The target was a DUF3992 domain-containing protein: MKCGHKHRRMCRSHPTPLCPPTTNNIILPQPPYIHPPDPPKKHKASYTFDKECCGSILLQGEQSEFQLWELDVLSTQTLTQISIFINDKSTQALEIDVVGITTKHMIVPPGSTVNYIGQSVTAVRVPSQGSDSTYIEGKYVISTTLTMQS

The starting minibinder was: GLTPLEKFEAAAEEIRELFEERVPEDDPELLERLEELKQPYLDAAKEFFESEDGVELRDGDVEFEFDGDSISLITTFVEEDGIPIYSITRTIR

Backbone model:
Amino acid sequence: MKCGHKHRRMCRSHPTPLCPPTTNNIILPQPPYIHPPDPPKKHKASYTFDKECCGSILLQGEQSEFQLWELDVLSTQTLTQISIFINDKSTQALEIDVVGITTKHMIVPPGSTVNYIGQSVTAVRVPSQGSDSTYIEGKYVISTTLTMQS
Amino acid sequence: GLTPLEKFEAAAEEIRELFEERVPEDDPELLERLEELKQPYLDAAKEFFESEDGVELRDGDVEFEFDGDSISLITTFVEEDGIPIYSITRTIR
Repeated sequence: MKCGHKHRRMCRSHPTPLCPPTTNNIILPQPPYIHPPDPPKKHKASYTFDKECCGSILLQGEQSEFQLWELDVLSTQTLTQISIFINDKSTQALEIDVVGITTKHMIVPPGSTVNYIGQSVTAVRVPSQGSDSTYIEGKYVISTTLTMQS
Repeated sequence: GLTPLEKFEAAAEEIRELFEERVPEDDPELLERLEELKQPYLDAAKEFFESEDGVELRDGDVEFEFDGDSISLITTFVEEDGIPIYSITRTIR
């Protein structure tokens, strides 16, 4: 059989998420406007940062667990929007874990965009899934607003 | 019987077939028939996502958005405290 030895050249810590421009005809739908209420508070200095990561999804065959995104900063509050599109050429829905205080399981059927907005999200994970006939293709955008106190 | 996923796909297919038969988005008969399909589509979506997530979803709503050649089915649910925090959009051309 012509299988060379498995070459494990993993860019596991090469996360330069180069967000491709969203030039496709199918654009992530605009989520419902959500304006989180300001917490009641004493006067303290605080400030916010917005971060956005995007990428492509391609699963072929059996796939071991891996992470799409991981929060790499300490923060007192986060608000994270997760948008995942799976195109209709895909053979099955994509399963996702949204990791935080609890883990939410999220399913994205072919031809659909699913949006989720949550607090205290620390990772977005693709659990082990797929079989020899699996083909899943899509895109994701993860936007995080971090609130920090000085 | 049908699985929750098969019910969800079937509800979307009914809307697709109706949209393919009618072109003008301002046709009041088309709009009335689409409106009648909202609740079945919403019910199937809720059943599917609850069956996969193991959570209770509330306050579901479906909006149709027309963009010339396509219709987008924008479904939102609330998990807690009245703010919409979960949505799914399906675009049919």

All structures and effects described here were computed rather than measured in experiments.

The first candidate carried the binder edit Y86M and was predicted to bind more strongly than the starting design. On strand 3, the tyrosine had rested against target K104, V114 and Y116, whereas methionine only grazed target V114 and N115. Binder R90 gained contact with target S112, and binder D53 lost its salt bridge to target K104. A flexible side chain may have fitted more easily than the ring, though the contacts did not clearly explain the gain. This became the working design.

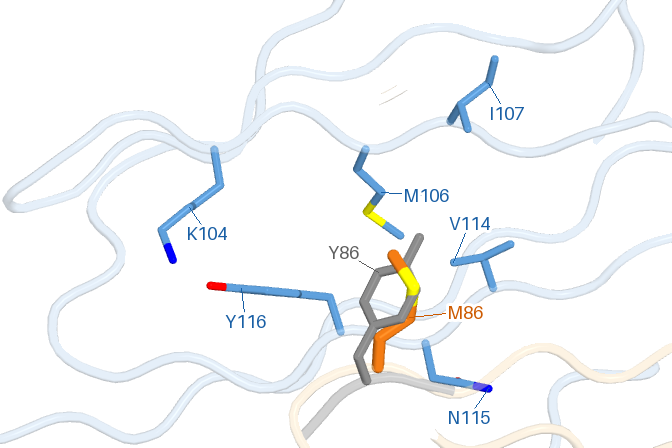
Y86M near target K104, V114, N115 and Y116, with the old side chain gray, the new one orange and target residues blue. Throughout, dashed lines are the polar contacts of just the one model drawn; the text goes by what most predictions agree on, which may be fewer bonds.

For F49I with D53E, both on helix 2, predicted affinity fell below the working design's. Binder F49 had covered target I107, P109 and V114, but isoleucine made no lasting contact. Binder E53 still leaned on target H105 but lacked aspartate's hydrogen bond to the target I107 backbone. Either loss could have mattered, and both edits were dropped.

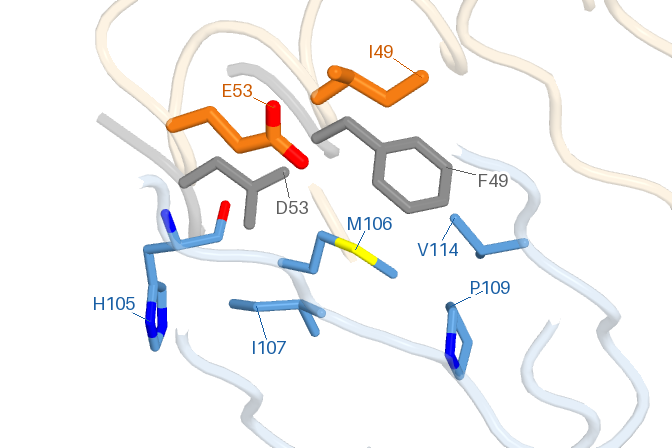
F49I and D53E beside target H105, I107, P109 and V114.

With D53T alone, the binder performed about like the working design in the predictions. Threonine gave up the bond to target I107 and only brushed target K104, H105 and M106. A new backbone hydrogen bond between binder T91 and target G111 may have helped offset that. The edit was not kept.

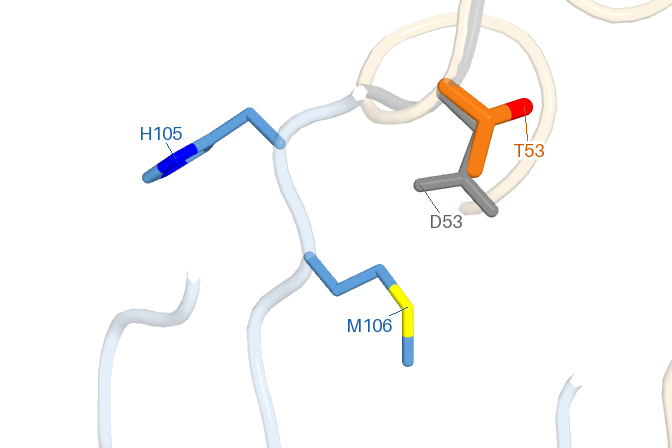
D53T near target H105 and M106, with the old binder laid onto the new pose.

The candidate combining I88K and T89V was expected to bind far more weakly than the working design. On strand 3, binder I88 had touched target V114, and binder T89 had paired backbones with target T113. The variant could not be placed reliably and was discarded. Putting a charge against hydrophobic valine was a plausible cause, but neither edit was tested alone.

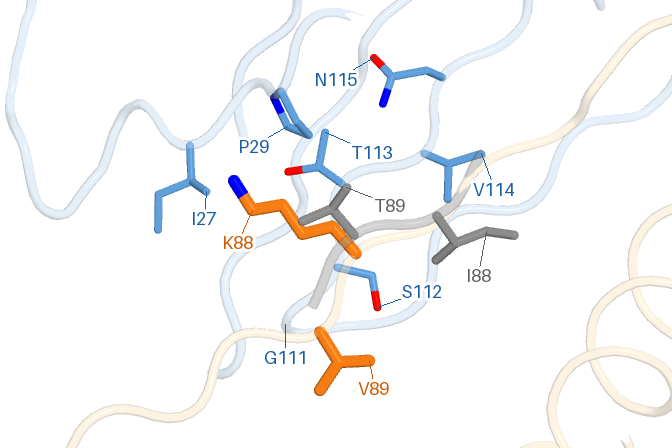
I88K and T89V near target S112, T113 and V114, with the variant laid onto the earlier pose.

Computed affinity declined with E9K, E52Q and S87D, which were not retained. Binder position 9, on helix 1, made no stable contact either way. Binder Q52 still lay against target I107, and binder D87 kept serine's hydrogen bonding to target N115. Each edit altered charge, but the contacts offered no clear explanation.

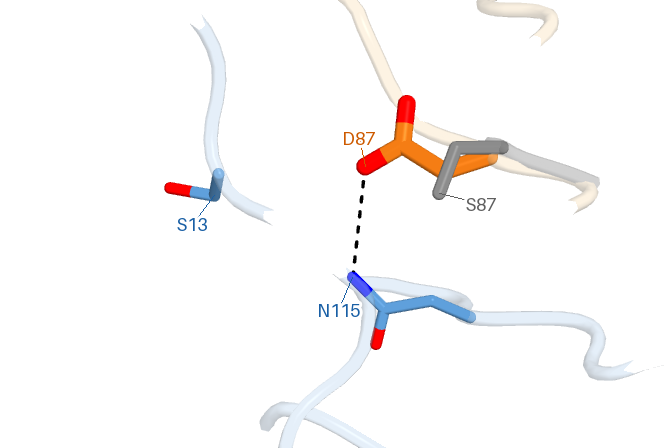
S87D with target S13 and N115, the old binder laid onto the new pose.

Given S87H and R90S, the modelled binder fell far short of the working design. Binder S87 had hydrogen-bonded to target N115, and binder R90 had rested on target S112. No dependable pose emerged, so crowding by histidine and loss of arginine's reach remained only guesses. The pair was dropped.

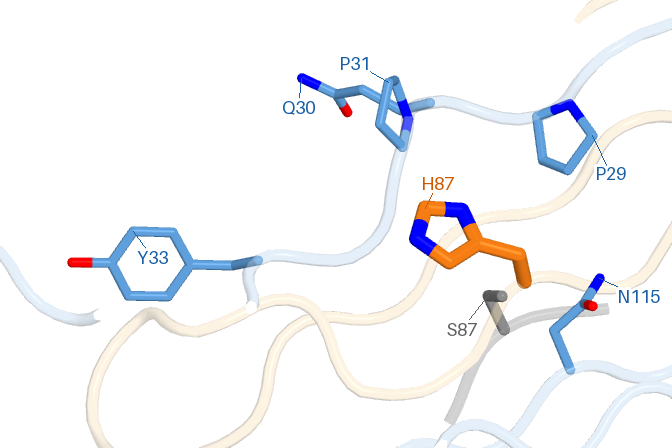
S87H among target P29, Q30, P31, Y33 and N115.

The S87H, T89V and R93K candidate was predicted to bind much more weakly and was set aside. It had no trustworthy placement on the target. Binder R93 had made no regular contact, so suspicion fell on positions 87 and 89, which had paired with target N115 and T113. Such pairing uses backbone atoms, but side chains still have to suit their neighbours across the sheet.

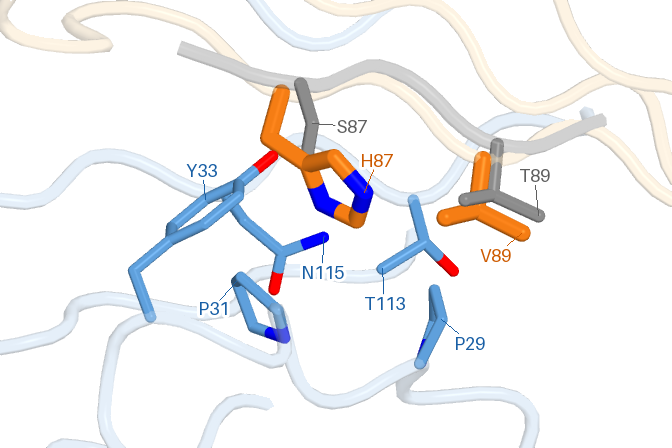
S87H and T89V near target T113 and N115, with the variant laid onto the earlier pose.

With T89H and T91L, expected affinity dropped sharply. Binder T89 had paired with target T113, while binder T91 had lightly touched target G111. The new arrangement was too uncertain to interpret, though larger side chains may have disturbed this end of the strand. Neither edit was kept.

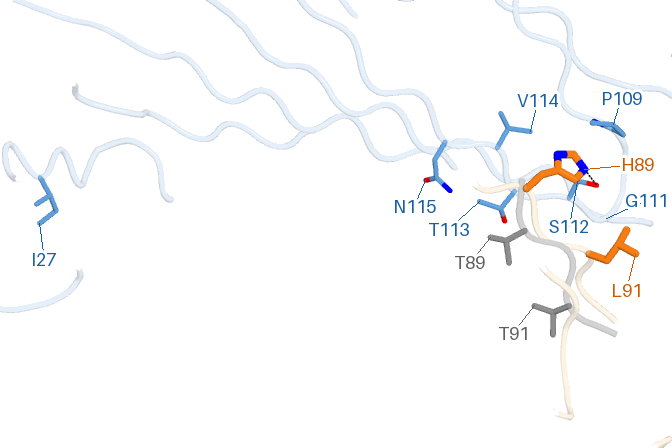
T89H and T91L alongside target G111, S112 and T113.

Carrying E52S and D53T, the binder was predicted to outperform the working design by a wide margin. Binder S52 kept glutamate's contact with target I107 and added a hydrogen bond to the backbone of target H105, which also bonded to the backbone of binder T53. Binder L5 and I88 gained contact with target P109, and binder M86 with target Y116, while binder F49 left target I107.

Since D53T alone had been neutral, the gain pointed to E52S, by itself or in cooperation with threonine. A short hydroxyl side chain probably let helix 2 approach the target backbone closely enough to bond. This became the working design.

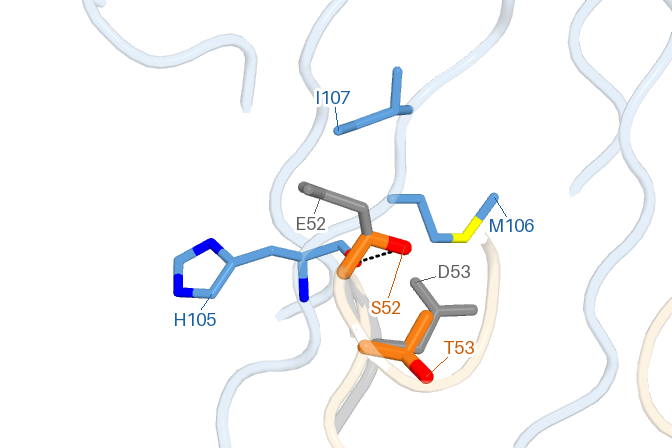
E52S and D53T beside target H105, M106 and I107, with the old binder laid onto the new pose.

The S52Y and S87E candidate was expected to bind more weakly than this new working design. Tyrosine spread over target E95, H105, M106 and I107 and hydrogen-bonded to that glutamate, but binder positions 52 and 53 both lost their bonds to the target H105 backbone. Binder E87 still bonded to target N115. Broader contact may have been a poor trade for backbone bonding, although S87E could also have contributed. Both were dropped.

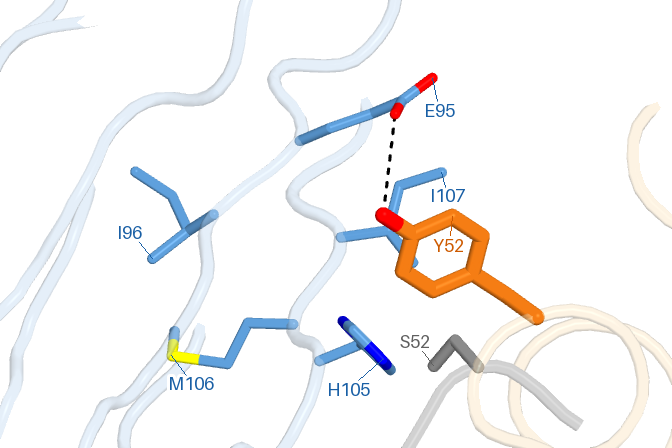
S52Y with target E95, H105, M106 and I107.

For S87N with R90K, computed affinity was essentially unchanged. Neutral asparagine preserved the hydrogen bonding to target N115, and lysine, like arginine, donated a hydrogen bond to the target P110 backbone. Binder T91 also paired with target G111. Similar chemistry seemed to be tolerated, but the candidate was not adopted.

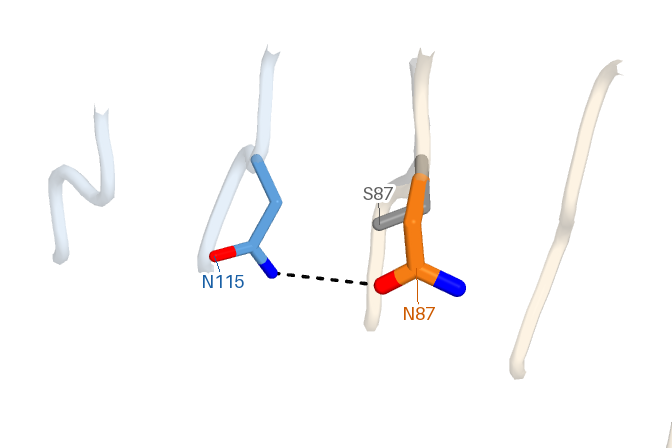
S87N next to target N115.

With T3S, the modelled binder roughly matched the working design. Neither residue at this loop position held contact with the target, and threonine stayed.

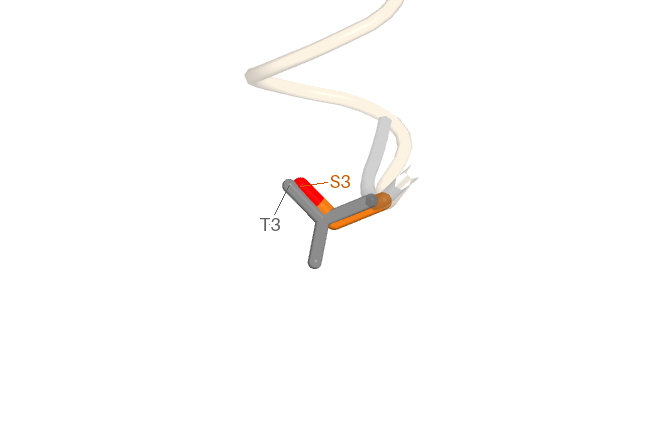
T3S, with no target residue close enough to draw.

The candidate bearing S87E and R90I was predicted to bind far more weakly and was discarded. Binder S87 and R90 had bonded to target N115 and P110, respectively, and the variant found no reliable pose. Isoleucine's side chain cannot donate a hydrogen bond, which may have mattered, but its effect could not be separated from that of the added acid.

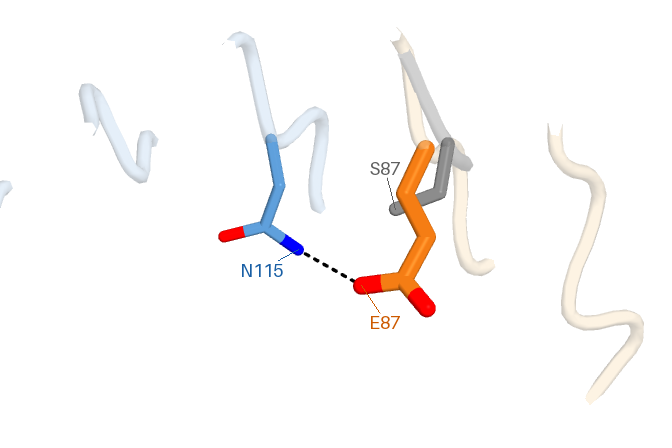
S87E next to target N115.

Predicted affinity improved with V55I, V78Y and R90K. In a binder loop, I55 kept valine's contact with target K104 and also reached target Y116. Binder position 78, on strand 2, remained without steady contact. Binder K90 preserved the bond to target P110, and binder T91 gained backbone pairing with target G111. Isoleucine's extra carbon offered a plausible explanation, though no candidate isolated it. All three edits entered the working design.

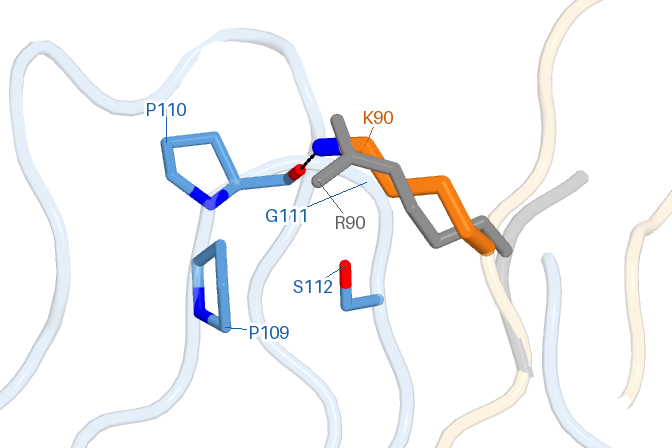
R90K near target P109, P110, G111 and S112.

With E32A, the binder was computed to perform about as well as the working design. This helix 2 position engaged no target residue consistently before or after, and the edit was left out.

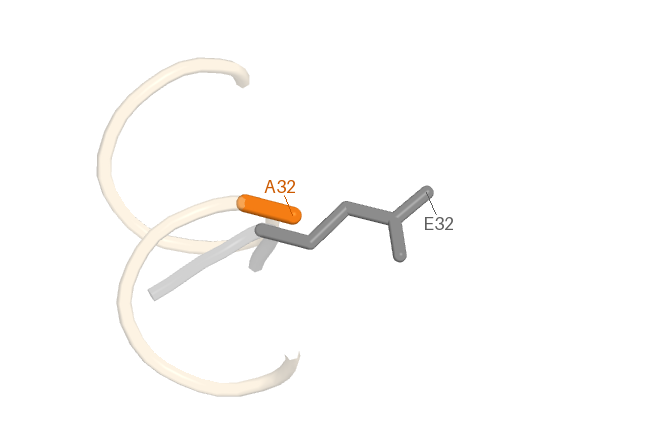
E32A, with no target residue near enough to show.

The F48Q, M86V and T91I candidate was expected to bind on a par with the working design. Binder F48 had covered target I107 and P109, while glutamine only skimmed the former. Valine loosened the contact with target Y116, and binder I91 kept the backbone bond to target G111. New contacts, including binder L5 with target I107 and binder F8 with target P109, may have compensated. The edits were not kept.

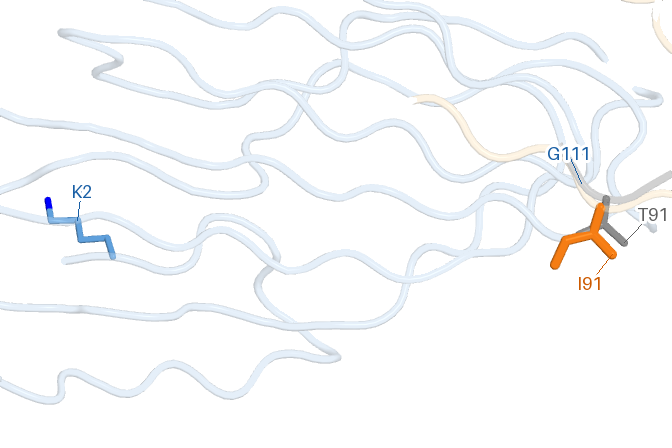
T91I with target K2 and G111.

D61I brought no real change in predicted affinity and was not adopted. On strand 1, neither aspartate nor isoleucine made lasting contact with the target.

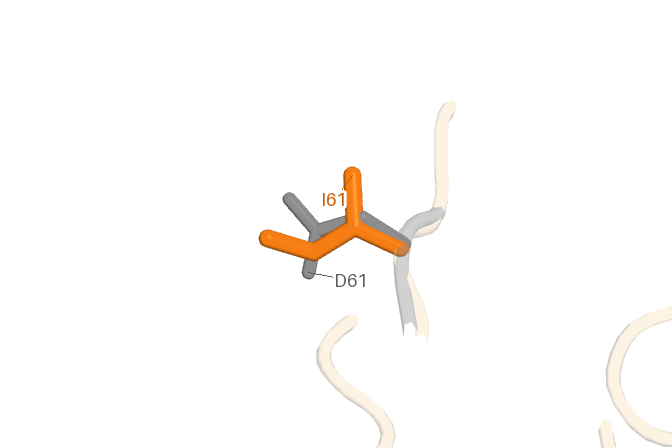
D61I, with the old binder laid onto the new pose and no target residue close enough to draw.

Given F48L, I85T and T89S, the modelled binder performed much like the working design, which stayed in place. Leucine only brushed target I107 and P109, but binder F8 gained contact with that proline. Binder T85 and S89 maintained backbone pairing with target I117 and T113, and the new threonine also met target Y116. The preserved pairing probably helped the binder absorb these edits.

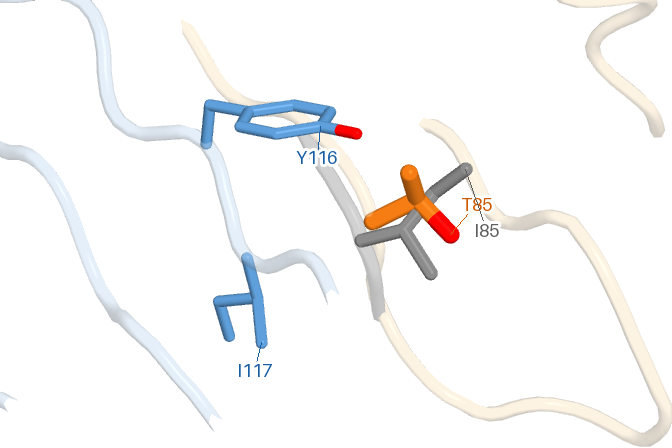
I85T beside target Y116 and I117.

The best design overall carried E52S, D53T, V55I, V78Y, Y86M and R90K. It had a confidently modelled interface and was predicted to bind far better than the start.

Its sequence was: GLTPLEKFEAAAEEIRELFEERVPEDDPELLERLEELKQPYLDAAKEFFESSTGIELRDGDVEFEFDGDSISLITTFYEEDGIPIMSITKTIR

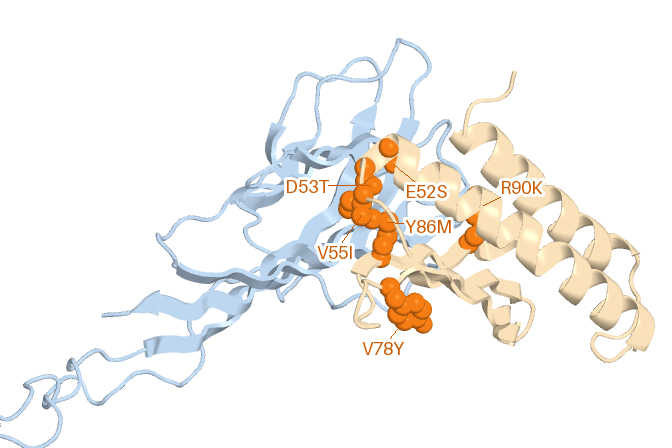
The whole final complex, with the target pale blue, the binder pale orange and side chains that differ from the start as orange spheres.

The predictions favored a binder strand whose positions 85, 87, 89 and 91 paired backbones with target I117, N115, T113 and G111. Along that strand, they suited neutral serine or asparagine at 87, threonine or serine at 89, and arginine or lysine at 90 to reach the target P110 backbone. Binder positions 85 and 91 accepted isoleucine or threonine. The largest predicted gain came with small hydroxyl residues at binder 52 and 53, both bonding to the target H105 backbone.

Around these bonds, the predictions favored hydrophobic cover: binder F49 and I88 on target V114, binder I55 and M86 on target Y116, and binder L5 and the more replaceable F48 on target P109. They argued against tyrosine at binder 86. Judging only from combined edits, they also discouraged a bulky ring at binder 52, loss of the ring at 49, acids or histidine at 87, lysine at 88, valine or histidine at 89, and loss of the long basic side chain at 90.